# Designing a minibinder for an ABC transporter ATP-binding protein

The target is an ABC transporter ATP-binding protein from Clostridium scindens.

Target sequence: MEEVSNVEVLIEARDLCKYYPVKAKKIFEKNKKVRAVEKLNLSIRKGSTFGLVGESGCGKSTTGQMLSEIVSATQGEILYQDKPLREMNRMERAAVRKKIQMVFQDPYSSLNPKRTIEWTLEEPLKSCTKLGKKERKQKVQEILKIVGLDESYGQRYPGELSGGQRQRVSIAAALILDPEFVIADESVSALDVSVQAQILNLLQKLQKEKGLTYLFISHDLNVVQYMSDEIGVMYLGRRR

Starting binder: DVINELIDFLENRVIFKVSANPEGGNGQFFGDVRFFTDEQKKRFVEFIQELEARGLMNDFFEKLDRRVREKQ

Predicted complex (target, then binder):
């Protein structure tokens, strides 16, 4: 039997739940809740890609949002390198938040069309570091080169870029804080097939060069097969 | 058939664990598969694609859930 895991677990979800309330419609009805994620348990090994697939509405994106702390869990816990986030002090939590970054499906809706690419890439550095302006500009130039864009792209606006170039900027924004764990949520689904391949190859190159760990959320099984070392499948088991 | 073939594959050819069992509510289910080879990964993906194309994913997860409970 092959060794199951001798590799350090970077992030773990234990009995993770997310519920949303729904108002009762009639006088004697109890308030209802939508169980977007119910008792999810997963472990993601350092340096690997975990592919998460499932039908629309099954909780894939909510899972990613909880692991990135964009959405708070209703129940359960998240452990980072075997330490529960609830046991971390404020400074430790802030450090973990820099180590966990997300790449979203539609970078055009997340990029401010009235701001340059340089402005957008500097924002994480301004929010999360004490770097001066000179150091921030240097990091912006470096990250543009890393994602395969010339440094002159810093002066451009999102409307001056192709979809693939905007996605490279979105990846750059996620990587500029030197994360350990990156959640890619449908990150290529809006791109043409040939452009998808370029972005997937970029993500693989970055993983090798920087030792990144990925959660890769997609409805496209061919993309998940290409990217993933381990595959998790979510579904809605309905009683009908 | 395809459901039984996939269950046999999961039990005998790969490392598989059910890491989330719905207790109530909307009944989410989560299965985690780790592969030894790229061919196993390809075969797994082909199984899932066939189940989805035939509308059999819920039937598969219900049968899988019963098998997991029987082994506890």
């Amino acid at each position: 039997m092959e060794e199951v895991s001798n590799v350090e677990v970077l992030i773990e979800a234990r009995d993770l739940c997310k519920y949303y309330p729904v108002k009762a419609k009639k006088i004697f009805e109890k308030n209802k809740k939508v169980r977007a994620v119910e008792k999810l348990n997963l472990s993601i090994r350092k340096g690997s890609t975990f592919g998460l697939v499932g039908e629309s509405g099954c909780g894939k994106s909510t899972t990613g949002q909880m692991l990135s702390e964009i959405v708070s869990a209703t129940q359960g816990e998240i452990l980072y390198q075997d330490k529960p986030l609830r046991e971390m002090n404020r400074m430790e939590r802030a450090a973990v938040r820099k180590k966990i970054q997300m790449v979203f499906q539609d970078p055009y809706s997340s990029l401010n069309p009235k701001r340059t690419i340089e402005w957008t890439l500097e924002e994480p550095l301004k929010s999360c570091t004490k770097l001066g302006k000179k150091e921030r500009k240097q990091k912006v130039q470096e990250i543009l080169k890393i994602v395969g864009l010339d440094e002159s792209y810093g002066q451009r606006y999102p409307g001056e870029l192709s979809g693939g170039q905007r996605q490279r900027v979105s990846i750059a924004a996620a990587l500029i804080l030197d994360p350990e764990f990156v959640i890619a949520d449908e990150s290529v689904s809006a791109l043409d097939v040939s452009v998808q391949a370029q972005i997937l190859n970029l993500l693989q190159k970055l993983q090798k060069e920087k030792g990144l760990t990925y959660l890769f959320i997609s409805h496209d099984l061919n993309v998940v097969q290409y990217m993933s070392d381990e595959i998790g499948v979510m579904y809605l088991g309905r009683r009908r | 058939d395809v459901i039984n073939e996939l269950i046999d594959f999961l039990e005998n050819r790969v490392i598989f664990k059910v890491s989330a069992n719905p207790e109530g509510g909307n009944g989410q289910f989560f299965g985690d598969v780790r592969f030894f080879t790229d061919e196993q990964k390809k075969r797994f993906v082909e199984f899932i694609q066939e189940l989805e194309a035939r509308g059999l994913m819920n039937d598969f997860f219900e049968k899988l859930d019963r098998r997991v409970r029987e082994k506890q």

All structures and binding outcomes here are computational predictions, and none comes from an assay.

## The paired strand and neighbouring helices

The first design applies K42R+V45R+E62Q to the starting binder, and predicted binding is far weaker. Originally, binder K42 and V45 in helix 2 rest against target Q225, with V45 also meeting L221, while binder E62 in helix 3 grazes target R238. The variant has no reliable placement. A long, charged arginine may be a poor substitute for valine beside a leucine, but its effect is not isolated.

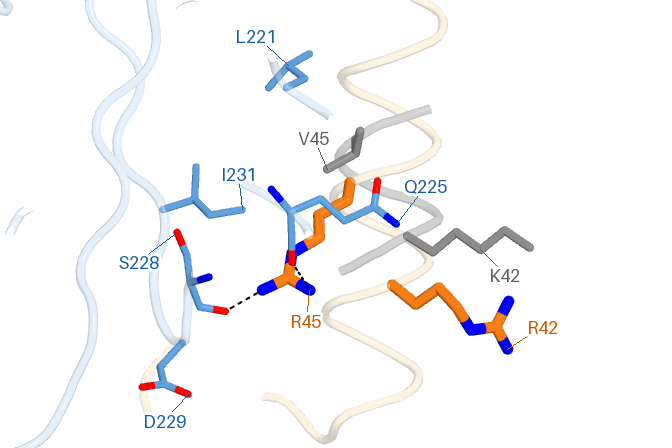
Binder V45R and K42R are shown near target L221, Q225 and I231, with old side chains gray, new ones orange and target residues blue. The close-ups each come from a single predicted structure, whose polar contacts are dashed; the text goes by what most predictions agree on, which may be fewer bonds.

G31K+R34K+F61L underperforms the start by a wide margin in silico. In strand 2 of the starting binder, G31 pairs its backbone with target V233, and R34 lies against target R45 and E230. Binder F61 in helix 3 covers target V233 and Y235. No dependable complex emerges, so burying a charge and losing an aromatic ring are only possible explanations.

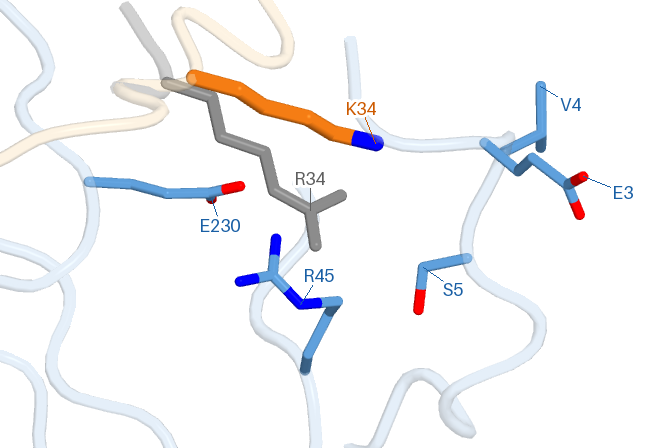
Binder R34K is shown with target R45, E230 and E3 to S5.

With G25T+N26E+F44M, the modelled interface deteriorates sharply. Beforehand, binder loop residue G25 just reaches target R239, its neighbour N26 brushes target R35 and G237, and F44 in helix 2 sits on target I231 and V233. The new binding mode is uncertain. Threonine may restrict the loop, or flexible methionine may fill the hydrophobic site less well than a ring.

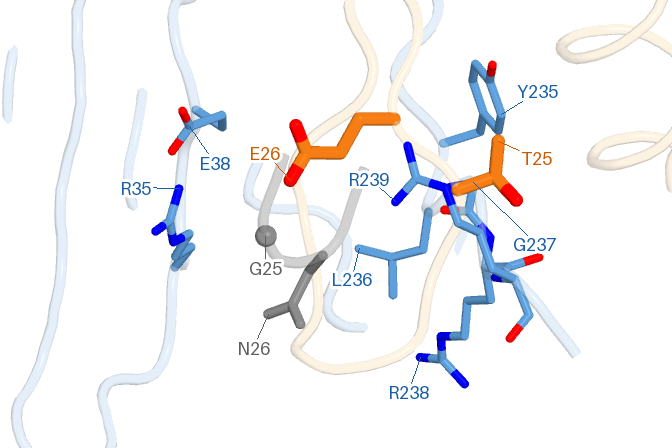
Binder N26E and G25T are overlaid on the earlier pose near target R35, G237 and R239.

Q49S+F61Y+E62Q is far inferior to the start by the score. Binder Q49 in helix 2 originally touches target L221 and hydrogen-bonds to N222, a reach that serine probably lacks. Tyrosine also adds a hydroxyl where binder F61 meets target V233 and Y235. Without a trustworthy pose, the cause stays open.

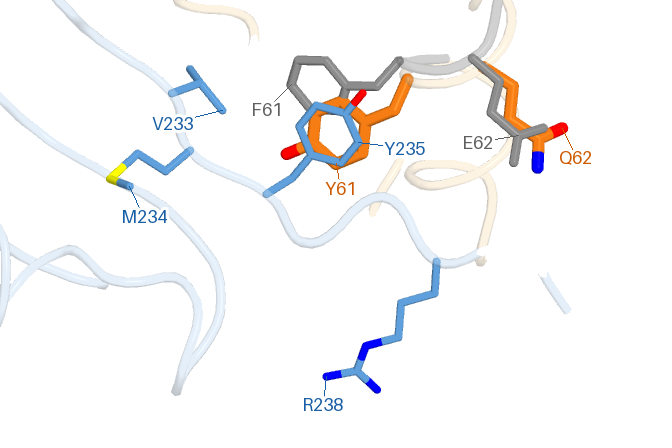
Binder F61Y and E62Q are overlaid on the earlier pose beside target V233, Y235 and R238.

The single replacement G27V is expected to give a much weaker binder. Binder G27 in strand 2 makes a backbone hydrogen bond with target G237, and the valine variant cannot be placed with confidence. This stretch probably needs glycine's small size or its unusual backbone freedom. The starting binder remains the current lead.

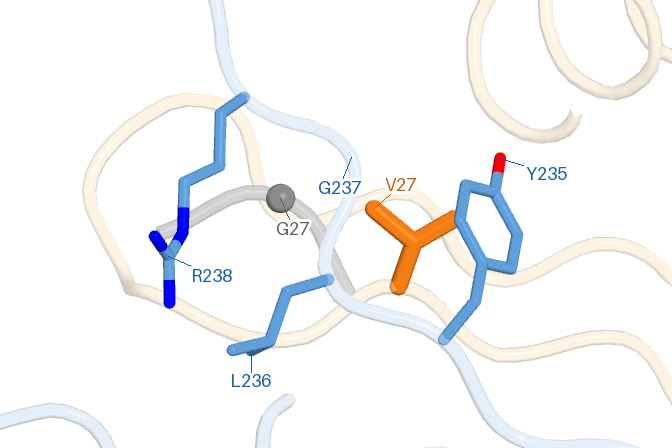
Binder G27V is overlaid on the earlier pose alongside target Y235 to R238.

## The flanks of the paired strand

E23I+Q49K+N58Q outperforms the start in silico. In strand 1, binder position 23 trades a salt bridge with target K39 for packing against R35 and E38. Binder K49 keeps the glutamine's contacts with target L221 and N222. In helix 3, where binder N58 only skims the surface, Q58 hydrogen-bonds with target Y235 and the R238 backbone and lies against G237 and R238. Binder N21 also gains a hold on target E38, as does binder N26 on target R238. Glutamine's extra length plausibly helps, but the credit belongs to the set, and all three replacements pass into the current lead.

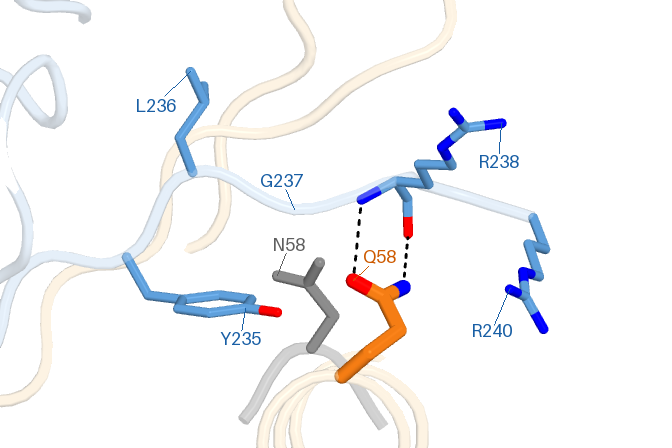
Binder N58Q is shown with target Y235, G237, R238 and R240.

E52I leaves predicted binding about the same. Glutamate and isoleucine alike make only glancing contact with target L221 from helix 2, which suggests that the position is too peripheral for added hydrophobicity to matter. The current lead keeps E52.

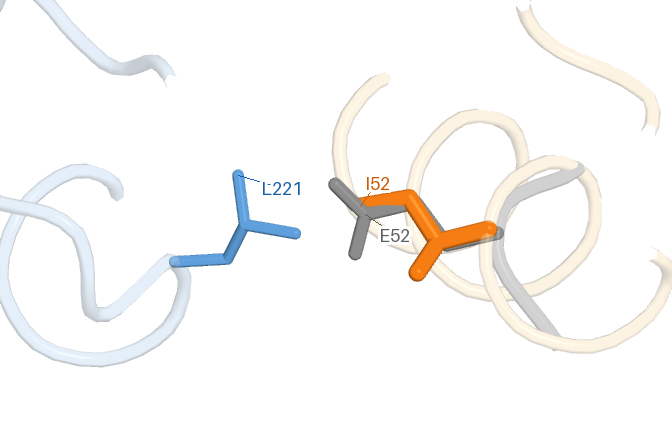
Binder E52I is shown near target L221.

For I15T+I23L+M57I, predicted binding is far weaker than for the current lead. Binder position 15 in strand 1 has no lasting target contact either way, and position 57 in helix 3 still meets target Y235. Binder L23, however, loses the packing on target R35 and E38, while binder N26 and D32 lose theirs on target R238 and E230, respectively. Isoleucine's branching may matter at position 23, although the other replacements could disturb the binder's own fold.

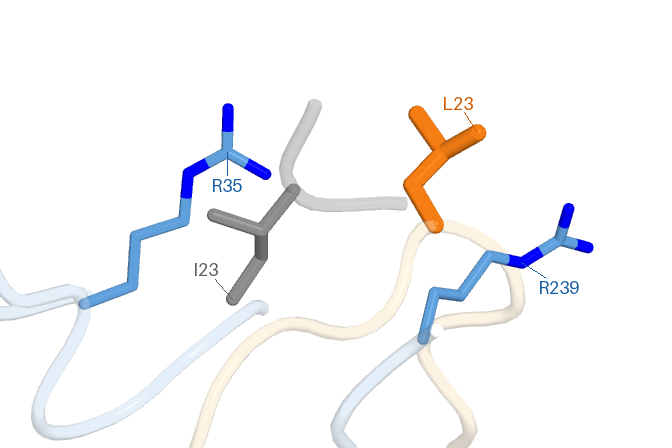
Binder I23L is shown near target R35 and R239, with the old binder overlaid on the new pose.

## The middle of strand 2

F29Y is about level with the current lead by the score. Binder Y29 preserves both the backbone hydrogen bond and the packing with target Y235, and also reaches G237. Packing lapses between binder D32 and target E230, and between binder Q58 and target R238. The hydroxyl appears tolerated without net benefit, so F29 stays.

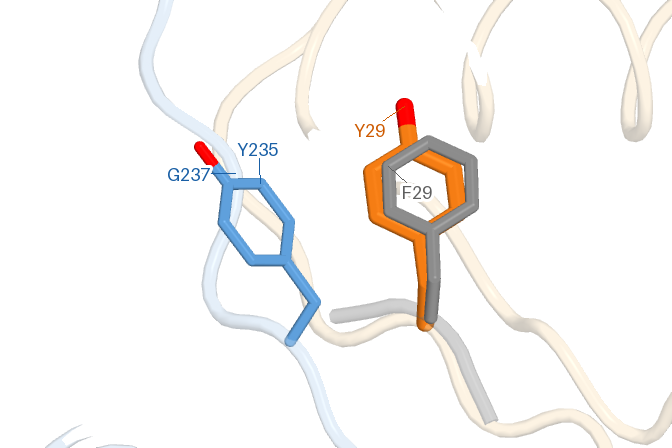
Binder F29Y is shown beside target Y235 and G237.

With F29M, the modelled interface deteriorates. Binder M29 keeps the backbone bond to target Y235 but no longer packs against it, and binder D32 loses its packing on target E230. Given that tyrosine is tolerated, a flat aromatic ring seems to suit this site better than a flexible hydrophobic chain.

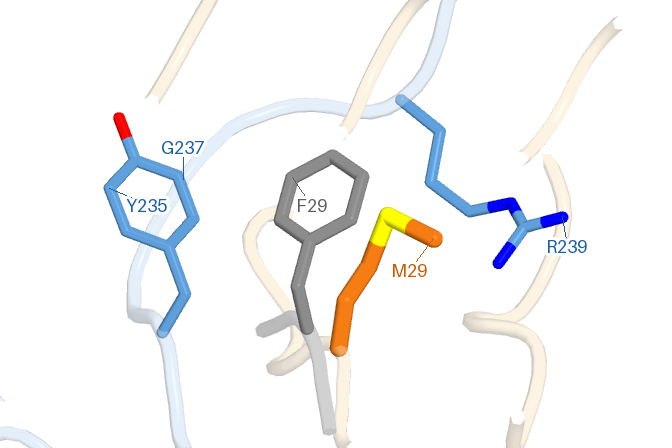
Binder F29M is shown with target Y235, G237 and R239.

Q28K+F29I+R69N underperforms the current lead heavily in silico. Binder Q28 hydrogen-bonds to the backbone of target A36, E38 and C58, whereas K28 merely lies against that region. Binder I29 loses the backbone bond to target Y235 and scarcely touches it. In helix 3, N69 removes a positive charge close to target R239. Strand 1 contacts also change: binder S19 gains a bond to target N41, but N21 loses its bond to target E38 and I23 loses its packing. The lost hydrogen bonds probably outweigh any relief of repulsion.

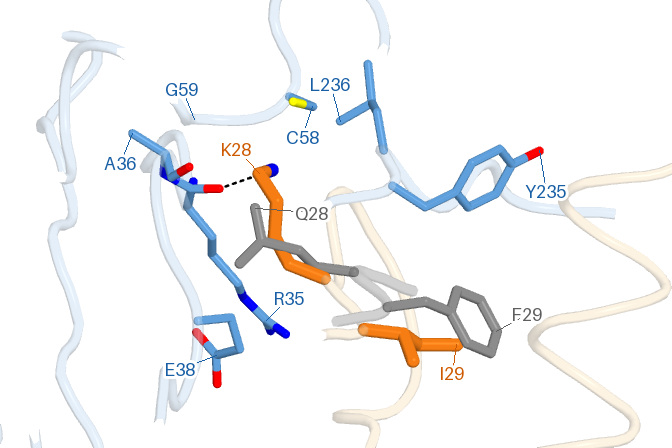
Binder Q28K and F29I are shown with target A36, E38, C58 and Y235.

G31L is expected to make a much stronger binder, and it joins the current lead. Binder L31 retains glycine's backbone bond to target V233 and shows no new packing of its own. The gains lie elsewhere: binder F30 meets target V233, binder N21 meets target K39, and binder N26 bonds to the backbone of target R239. Leucine favors a strand conformation more than glycine does and may steady the pairing, though the local contacts alone do not explain so large a change.

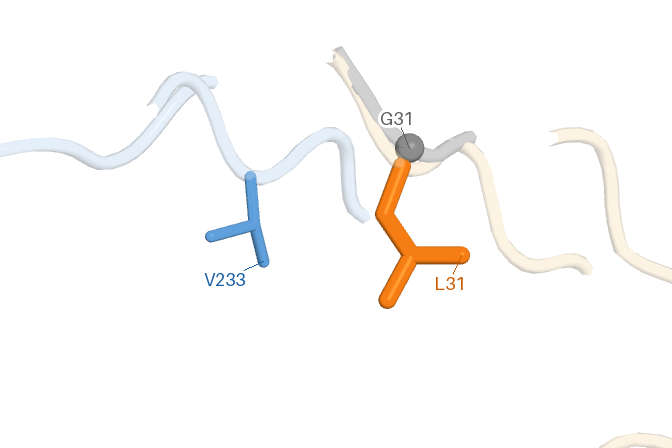
Binder G31L is shown opposite target V233.

## The helical faces and the site around binder Q28

V45Y is inferior to the current lead by the score. Binder Y45 still contacts target L221 and Q225, but its helix 2 neighbours K41 and K42 lose their packing on target Q225, and K41 also loses it on target I231. The bulky ring may hold the helix away from the surface, which would fit the earlier design with arginine here.

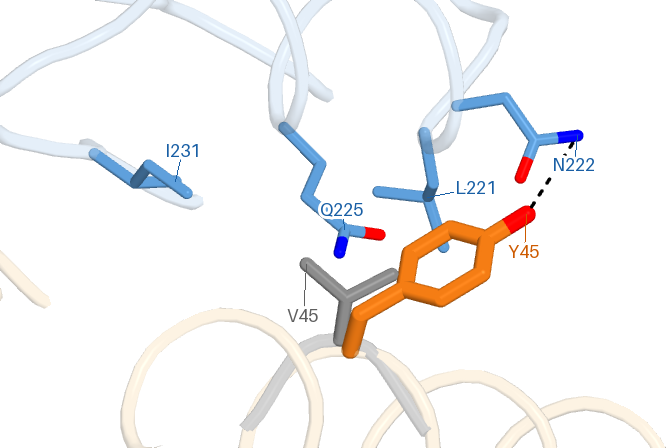
Binder V45Y is shown with target L221, N222, Q225 and I231.

After I23E+Q28F+F29L, predicted binding is weaker. Binder E23 makes no persistent contact, not even its original salt bridge. Binder F28 packs against target V37, E38, L40 and M234, but its ring cannot supply glutamine's hydrogen bonds. Binder L29 still pairs and packs with target Y235 but loses G237. Binder Q58 gains a backbone bond to target Y235, while binder N21 and N26 both lose contacts. Hydrophobic packing may be a poor exchange for polar bonds at position 28, though the three effects cannot be separated.

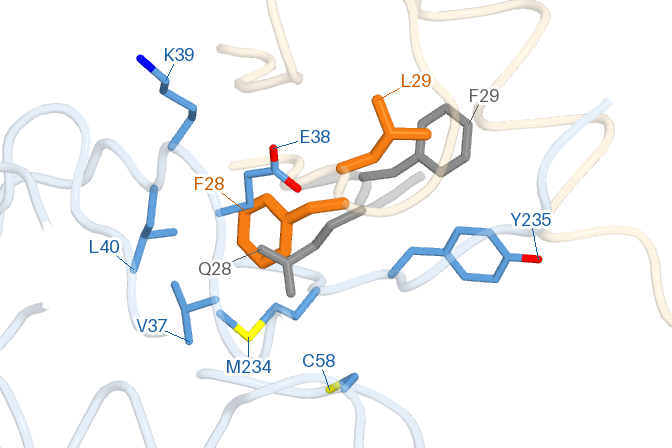
Binder Q28F and F29L are shown with target V37, E38, L40, M234 and Y235.

Q28V+V33Y+M57S greatly underperforms in silico. In the current lead, Q28 bonds to the target backbone, V33 in strand 2 pairs with target I231, and M57 rests on target Y235. The variant yields no credible pose. Valine lacks an amide, tyrosine may crowd the strand, and serine offers little packing surface, so any of them could contribute.

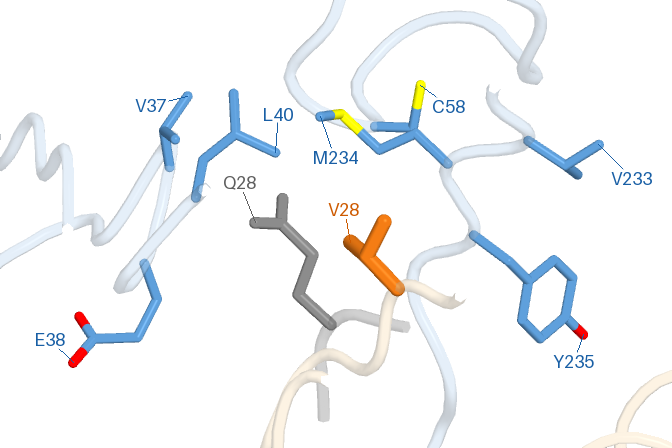
Binder Q28V is overlaid on the earlier pose near target V37, E38, C58 and M234.

With G25W+F61Y+E62Y, the modelled interface deteriorates relative to the current lead. Binder W25, like the glycine, only grazes target R239. Binder Y61 stays on target Y235 but exchanges packing on V233 for a hydrogen bond to its backbone. Binder Y62 gives up glutamate's salt bridge and packing with target R240. Binder Q58 also loses target R240, and the contacts of binder N21 with target K39 and binder N26 with target R239 disappear. Removing the charge pair is a plausible cost, but it is not tested alone.

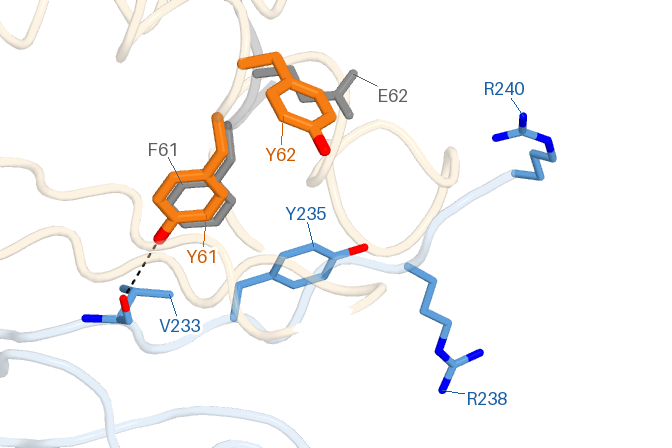
Binder F61Y and E62Y are shown with target V233, Y235, R238 and R240.

## The whole interface

The best design overall carries E23I+G31L+Q49K+N58Q. Its interface is modelled with confidence, and its predicted binding is far stronger than that of the start.

Final binder: DVINELIDFLENRVIFKVSANPIGGNGQFFLDVRFFTDEQKKRFVEFIKELEARGLMQDFFEKLDRRVREKQ

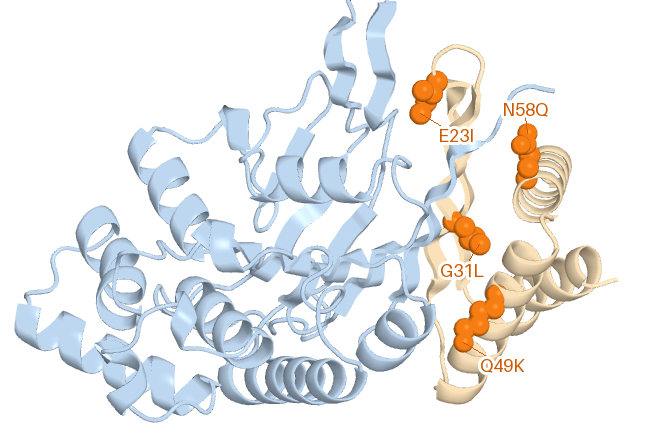
The final complex is shown with the target pale blue, the binder pale orange and the side chains that differ from the start as orange spheres.

The predictions favor a binder strand whose positions 27, 29, 31 and 33 pair with the backbone of target G237, Y235, V233 and I231. Along it they favor glycine at 27, a hydrogen-bonding glutamine at 28, an aromatic ring at 29 and leucine over glycine at 31. Binder F30, never varied, fills the hydrophobic patch around target L40, L42, F50 and L52.

Around the strand, the favored binder has a compact V45 against target L221 and Q225, with hydrophobic F44, M57 and F61 covering target I231, V233 and Y235. Binder I23 lies on target R35 and E38, binder K49 reaches target N222, and binder Q58 and the acidic D59 and E62 engage the basic target loop from R238 to R240. Apart from V45, these preferences rest on contacts and combined replacements.

The clearest things to avoid are valine at binder position 27, methionine at 29 and a bulky ring at 45. More tentatively, the predictions favor keeping the amide at 28, the phenylalanine at 61 and the negative charge at 62.